Researcher: The binder covers a largely hydrophobic helical surface, edged with charged residues, on MobC, a plasmid mobilization relaxosome protein from Streptococcus.

Target: MKTENDNRSRPILKRFFVNEEEEQLIEEQKKRAGLDNFSTFARLMLTTGQVKVVHFEEVIALRKELNRIGVNINQIAKMVNTDEVVTVESVTYLNHQLELIEQHFTKLLEVMKKESRER

Starting minibinder: NEMIKSLAELIDFLEEVIEDIIDGKLSPEQKERLEELAEKLMKAASGESEEIQEQIKKFLKKFFKFLDEFQNQ

Here is the predicted structure of the unmutated complex.
């Protein structure tokens, strides 16, 4: 016995907006797959594909660290009253913050090089 | 302190545009802004000790090296 819910085999709607550049890329990928039906293409890509954002976690970490470093630098600016002299402690702390940025950039570039090799 | 303030401005803008840098979508206007902030930082650092000037110079050289590497992907 069919229920009224079975008048469609796929009753759940998924939707999203794209810009013109994204539309062209999607159409190119669909043609490359040899598929004419967008719904068939989209289901295959979404259910069997992998998200290739290999830098996602590193990008998030970098953005969080940049925000934290910016806050720390502003705190140094507040602690340096109006004497116009940067203390040794402040220089040491500043150098540490700059080294953290460098370490995150280096790490991200290493991950991106691995992605290039994977291809 | 003008150097510290200039550095904070550079880092804040870097945070704002970091995703565009990584995606290779940094606009010419954004790149020019980064260069202007870096020049402002170097000018502000010129009033500090030579040790501080050297550290800022090293940071900016490494920063723009990383920027170029992301841009050339």
């Amino acid at each position: 016995m069919k229920t009224e819910n079975d008048n469609r085999s796929r009753p759940i709607l998924k939707r999203f907006f794209v810009n013109e550049e994204e539309e062209q890329l999607i159409e190119e990928q669909k043609k490359r797959a040899g598929l004419d039906n967008f719904s068939t293409f989209a289901r295959l890509m979404l259910t069997t594909g992998q998200v290739k954002v290999v830098h996602f976690e590193e990008v998030i970490a970098l953005r969080k660290e940049l925000n934290r470093i910016g806050v720390n630098i502003n705190q140094i600016a507040k602690m340096v009253n109006t004497d116009e002299v940067v203390t040794v402690e402040s220089v040491t702390y500043l150098n540490h913050q700059l080294e953290l940025i460098e370490q995150h950039f280096t790490k991200l570039l290493e991950v991106m090089k691995k992605e290039s090799r994977e291809r | 302190n003008e150097m510290i303030k200039s550095l904070a401005e550079l880092i804040d803008f870097l945070e704002e545009v970091i995703e565009d840098i990584i995606d290779g979508k940094l606009s010419p206007e954004q790149k020019e802004r980064l260069e202007e902030l870096a020049e402002k930082l170097m000018k502000a650092a010129s009033g500090e000790s030579e040790e501080i000037q050297e550290q800022i110079k090293k940071f900016l050289k490494k920063f723009f090296k990383f920027l170029d590497e992301f841009q050339n992907q």

Modeller: Its first and third helices make most of the contact. Every structure and outcome here is computed, and none is measured.

Researcher: Round one changes the binder's Met3 to Leu, Glu19 to Ala, Phe59 to Tyr and Phe70 to Asn. On the target, Met3 grazes Leu94, Glu19 pairs with Arg63, Phe59 meets Leu98 and Ile101, and Phe70 covers Leu108, Leu109 and Met112.

Modeller: The variant comes out far behind in the prediction, with no reliable placement. Losing a salt bridge and adding polarity at hydrophobic contacts could both contribute.

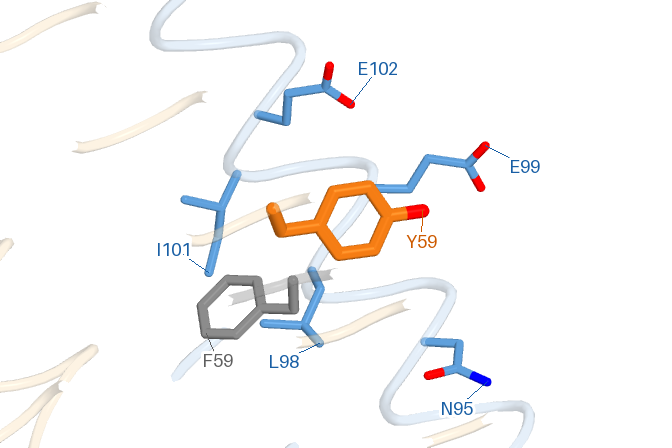
Phe59 to Tyr near the target's Leu98 and Ile101, with the old side chain gray, the new orange and target residues blue. The close-ups each come from a single predicted structure, whose polar contacts are dashed; some don't hold up in repeat predictions, and the text doesn't count them.

Researcher: What about Leu7 to Pro? The leucine rests against the target's Ile73, Leu94 and Leu98.

Modeller: That is predicted to be very harmful, leaving the binding mode uncertain. Proline lacks a backbone amide hydrogen and probably disrupts the first helix.

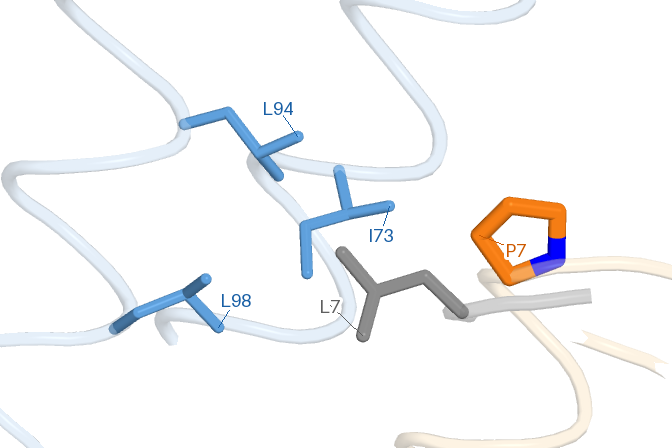
Leu7 to Pro, overlaid on the earlier pose, by the target's Ile73, Leu94 and Leu98.

Researcher: And Phe59 to Leu, Lys62 to Asp and Phe70 to His? Both phenylalanines cover hydrophobic patches, while Lys62 pairs with the target's Glu102.

Modeller: Expect a much weaker binder, without a dependable pose. Aspartate may repel Glu102, though its effect cannot be separated from the others.

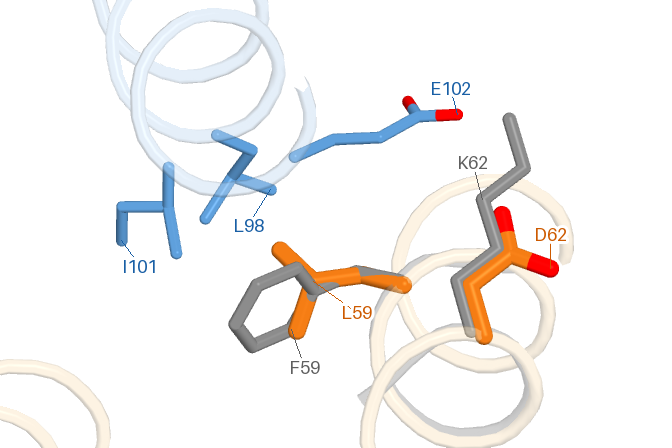
Phe59 to Leu and Lys62 to Asp, overlaid on the earlier pose, near the target's Leu98, Ile101 and Glu102.

Researcher: Next come Ile18 to Met, Glu48 to Asn and Glu69 to Arg. Ile18 touches the target's Leu62, Leu66 and Phe105, Glu48 has no steady partner, and Glu69 meets Leu109.

Modeller: These fall far behind in the prediction. No trustworthy complex emerges, so contacts cannot explain why.

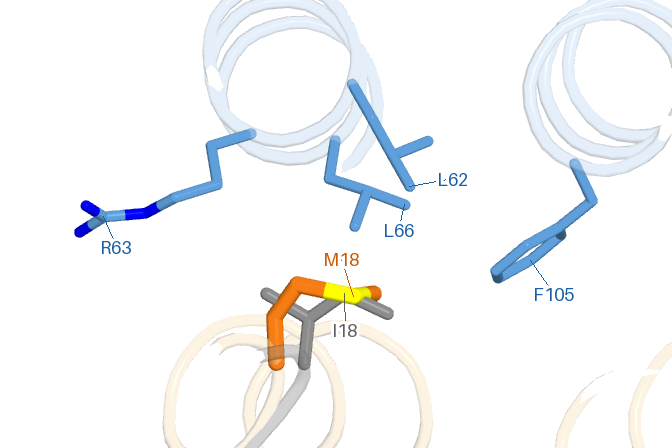
Ile18 to Met beside the target's Leu62, Leu66 and Phe105.

Researcher: Suppose Ile18 to Met comes with Ile22 to Tyr and Gln73 to Asp. Ile22 contacts the target's Val59 and Leu108, and Gln73 brushes Met112.

Modeller: The set is predicted to be very harmful, with no clear docking. Met18 is shared with the previous round, but is never tested alone.

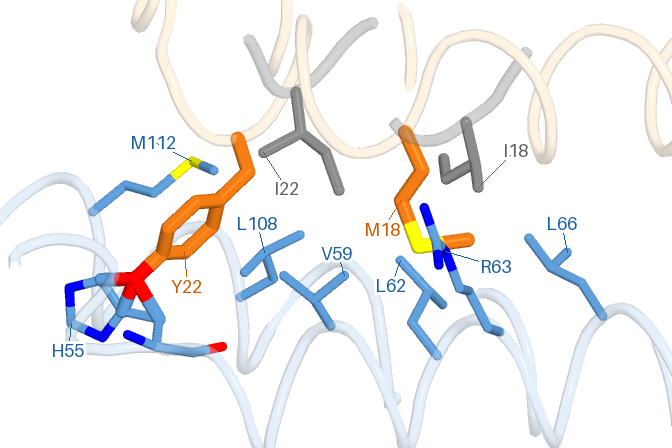
Ile22 to Tyr and Ile18 to Met near the target's Val59, Leu62, Leu66 and Leu108.

Researcher: How about Ile52 to Phe? The isoleucine touches the target's Val91.

Modeller: This comes out ahead in the prediction and becomes the running best. The ring keeps Val91 and adds Leu94 and Asn95, probably covering surface that isoleucine cannot reach.

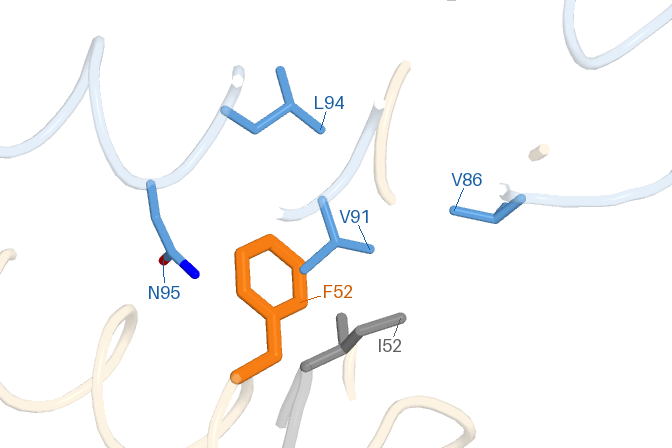
Ile52 to Phe by the target's Val91, Leu94 and Asn95.

Researcher: On that design, take Ile18 to Asp, Lys25 to Trp and Glu69 to Tyr. Ile18 sits in its hydrophobic patch, Lys25 lacks a steady partner, and Glu69 touches the target's Leu109 and pairs with Lys113.

Modeller: A far weaker binder is expected, and its position is unresolved. Burying aspartate among hydrophobic residues is plausibly costly, as is losing the salt bridge.

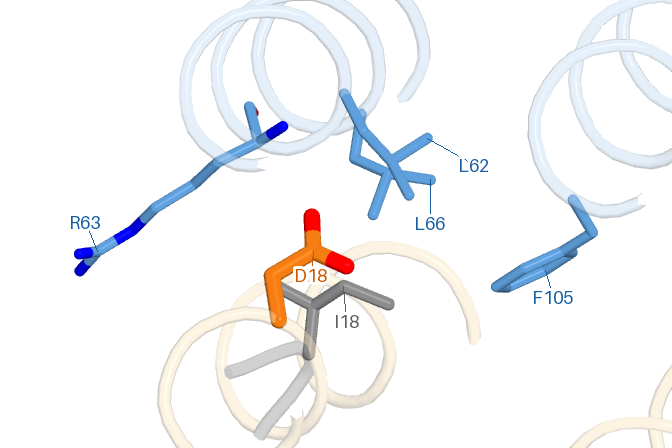
Ile18 to Asp, overlaid on the earlier pose, among the target's Leu62, Leu66 and Phe105.

Researcher: Consider Ile4 to Phe, Ile18 to Gln, Glu19 to Ser and Phe52 to Val. Ile4 lies against the target's Ile76, Ala77 and Val80, and the others hold the contacts already described.

Modeller: The prediction puts this far behind, with no convincing pose. Polarity at 18, a missing charge at 19 and less bulk at 52 are all suspects.

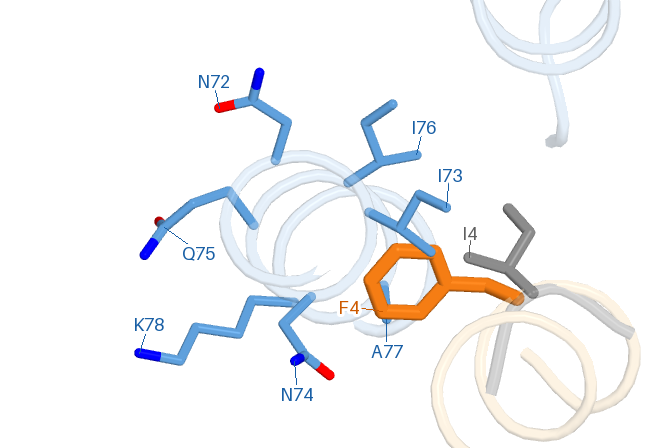
Ile4 to Phe, overlaid on the earlier pose, near the target's Ile73, Ile76 and Ala77.

Researcher: What of Asn1 to Gln, Lys25 to Glu and Lys62 to His? Asn1 touches the target's Val80 and Val86 and makes a backbone hydrogen bond to Asn81. Lys25 is unpaired, and Lys62 bridges to Glu102.

Modeller: Together they are predicted to be harmful. Gln1 touches Val80 and Asn81 without the hydrogen bond, His62 meets Glu102 without the salt bridge, and Ile18 loses the target's Phe105. Those losses may explain it.

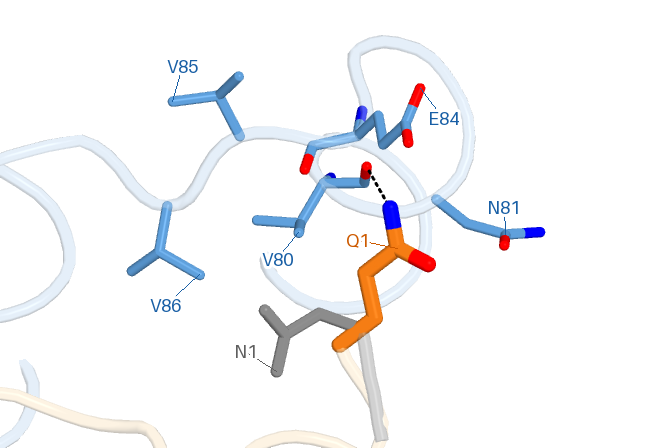
Asn1 to Gln beside the target's Val80, Asn81 and Val86.

Researcher: Now Lys5 to Glu, Asp12 to Glu, Leu14 to Phe and Phe59 to Tyr. On the target, Lys5 skims Ala77 and Asn81, Asp12 skims Gly70 and Asn74, Leu14 contacts Leu66 and Phe105, and Phe59 contacts Leu98 and Ile101.

Modeller: Predicted binding is much weaker, with no settled placement. Tyrosine's hydroxyl may suit that hydrophobic patch poorly, but as in round one it has company.

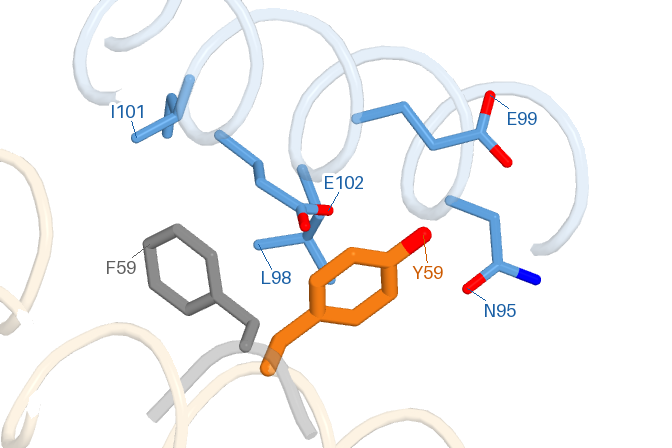
Phe59 to Tyr near the target's Leu98, Ile101 and Glu102.

Researcher: Then Ile11 to Phe, Ile18 to Phe and Phe59 to Met? Ile11 only grazes the target around Leu66 and Ile73, Ile18 meets Leu62, Arg63, Leu66 and Phe105, and Phe59 meets Leu98 and Ile101.

Modeller: This is expected to be a stronger binder and takes over as the running best. Phe11 nestles against the target's Leu66, Ile69, Ile73 and Leu98, Phe18 trades Phe105 for Val59, and Met59 adds Glu102 and Phe105. The binder's N-terminus loses some contact, but fuller central packing probably outweighs that. No one mutation can take the credit.

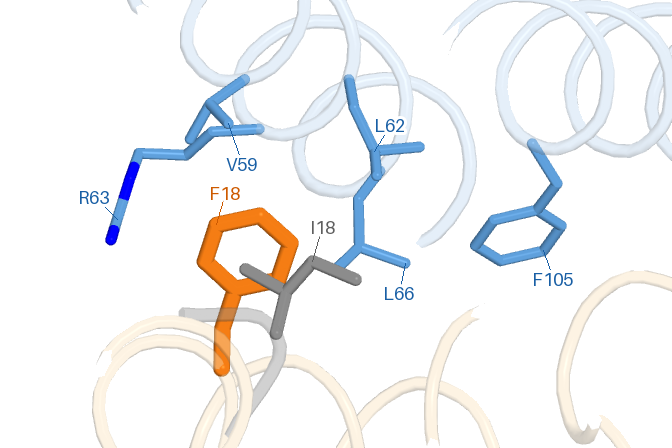
Ile18 to Phe among the target's Val59, Leu62, Arg63, Leu66 and Phe105.

Researcher: From there, take Lys5 to Asp, Ser6 to Ala and Phe66 to Met. Lys5 brushes the target's Asn81, Ser6 has no steady partner, and Phe66 spans Leu62, Phe105, Leu108 and Leu109.

Modeller: It lands far behind in the prediction. The pose shifts, Met66 keeps only Phe105, and Leu7 and Phe52 lose hydrophobic partners despite gains elsewhere. Which mutation drives the shift is unclear.

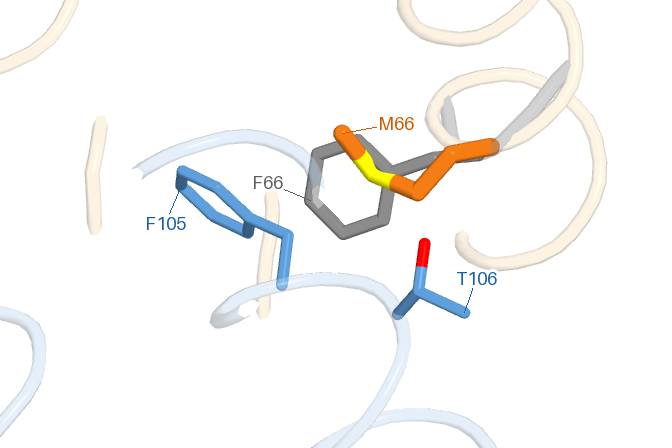
Phe66 to Met by the target's Phe105 and Thr106, with the old binder overlaid on the new pose.

Researcher: And Glu48 to Phe? This loop residue just reaches the target's Val91.

Modeller: It is predicted to be harmless but no real gain, so it is not kept. The ring lies against Val91, perhaps too peripherally to matter.

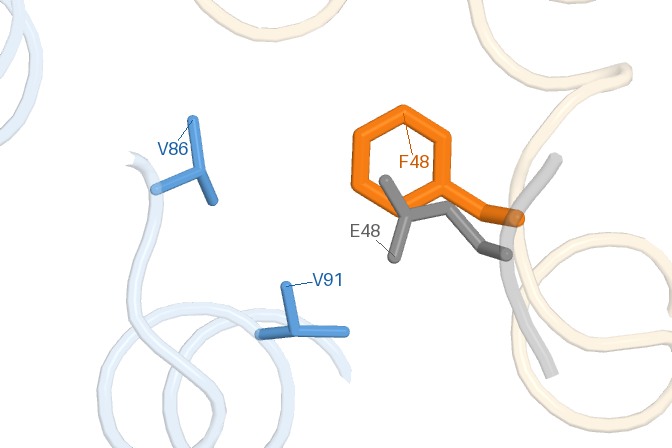
Glu48 to Phe near the target's Val86 and Val91.

Researcher: What about Glu19 to Asp, Gln55 to Arg, Lys65 to Glu and Phe66 to Met? On the target, Glu19 pairs with Arg63, Gln55 touches Asn95, Leu98 and Glu99, Lys65 touches Leu109, and Phe66 spans its four hydrophobic partners.

Modeller: The combination is predicted to be helpful, and all four enter the running best. Arg55 adds a hydrogen bond to the target's Asn95 and a salt bridge to Glu102, a plausible but unisolated source of the gain. Asp19 and Glu65 keep their partners. Met66 retains Leu62, Phe105 and Leu108, so methionine there is tolerated in this setting.

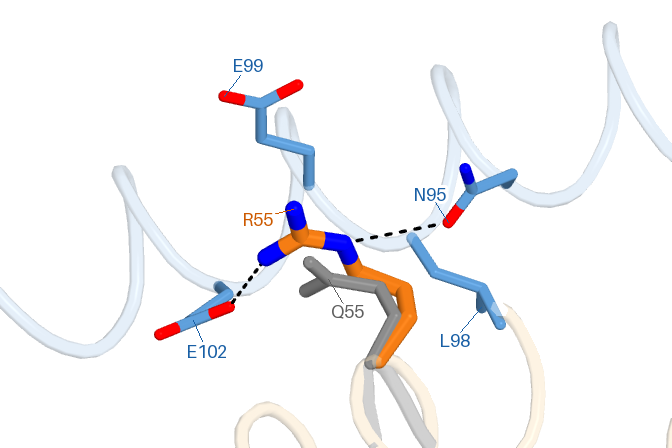
Gln55 to Arg among the target's Asn95, Leu98, Glu99 and Glu102.

Researcher: Take Ala8 to Phe, Met59 to Arg, Glu69 to Asp and Gln73 to Asp. Ala8 grazes the target's Ile73 and Asn74, Met59 meets Glu102 and Phe105, Glu69 meets Leu109 and Met112, and Gln73 also touches Met112.

Modeller: A much weaker binder is expected, with no credible pose. A ring at 8 may crowd the interface, and arginine at 59 may bury a charge.

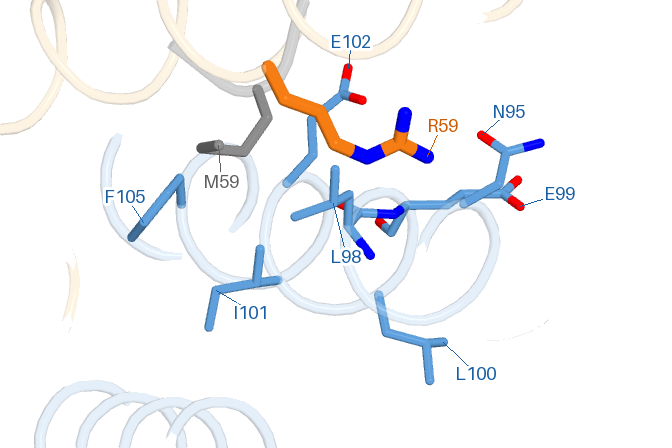
Met59 to Arg, overlaid on the earlier pose, near the target's Leu98, Glu102 and Phe105.

Researcher: And Leu7 to Ile, Phe11 to Leu, Lys58 to Arg and Phe70 to Tyr? On the target, Leu7 contacts Ile73 and Leu94, Phe11 has its four partners, Lys58 skims Glu102, and Phe70 covers Leu108 and Met112.

Modeller: They come out far behind in the prediction. Ile7 keeps its contacts and Arg58 bridges to Glu102, but Leu11 retains only Ile69, Tyr70 loses Leu108, and Asp12 loses its hydrogen bond to the target's Asn74. The extra salt bridge apparently cannot offset those losses.

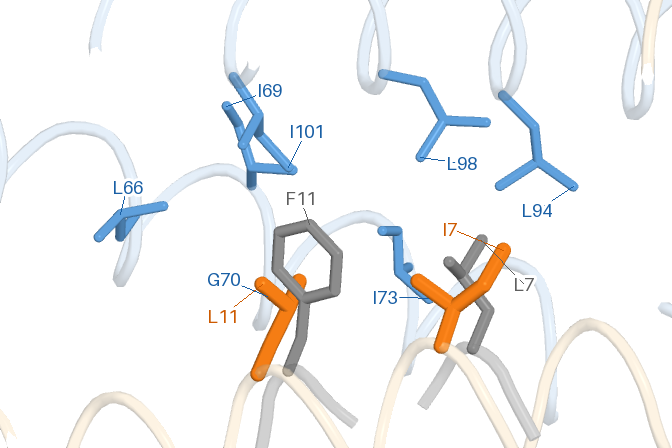
Phe11 to Leu and Leu7 to Ile near the target's Leu66, Ile69, Ile73, Leu94 and Leu98.

Researcher: Which design is best overall?

Modeller: The one from round fourteen, which also carries the mutations of rounds six and eleven. It comes out far ahead of the start in the prediction, with a confidently modelled interface.

Final design: NEMIKSLAELFDFLEEVFDDIIDGKLSPEQKERLEELAEKLMKAASGESEEFQERIKKMLKKFFEMLDEFQNQ

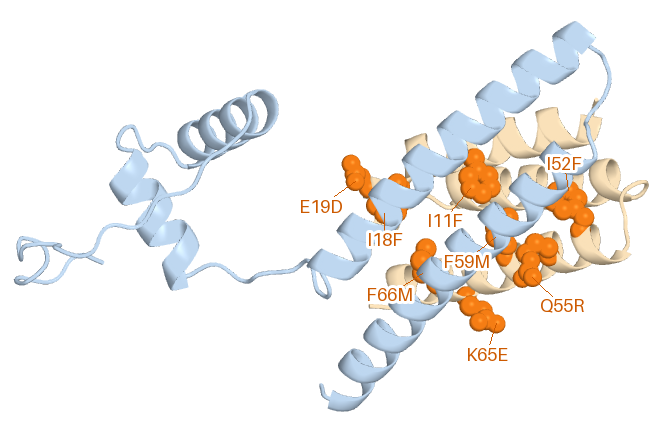
The final complex, with the target pale blue, the binder pale orange and side chains that differ from the start as orange spheres.

Researcher: So what does this target want?

Modeller: The predictions favor broad hydrophobic coverage: phenylalanines at binder positions 11, 18, 52 and 70, aliphatic residues at 4, 7, 14 and 22, and methionine tolerated at 59 and 66. Around that, they favor an acid at 19 facing the target's Arg63, Asp12 facing Asn74, and Arg55 and Lys62 near Glu102. They disfavor proline in the first helix and, with less certainty because the mutations come in groups, polar groups at 18, 59 or 70, smaller side chains at 11 or 52, and removing the charge at 19 or 62.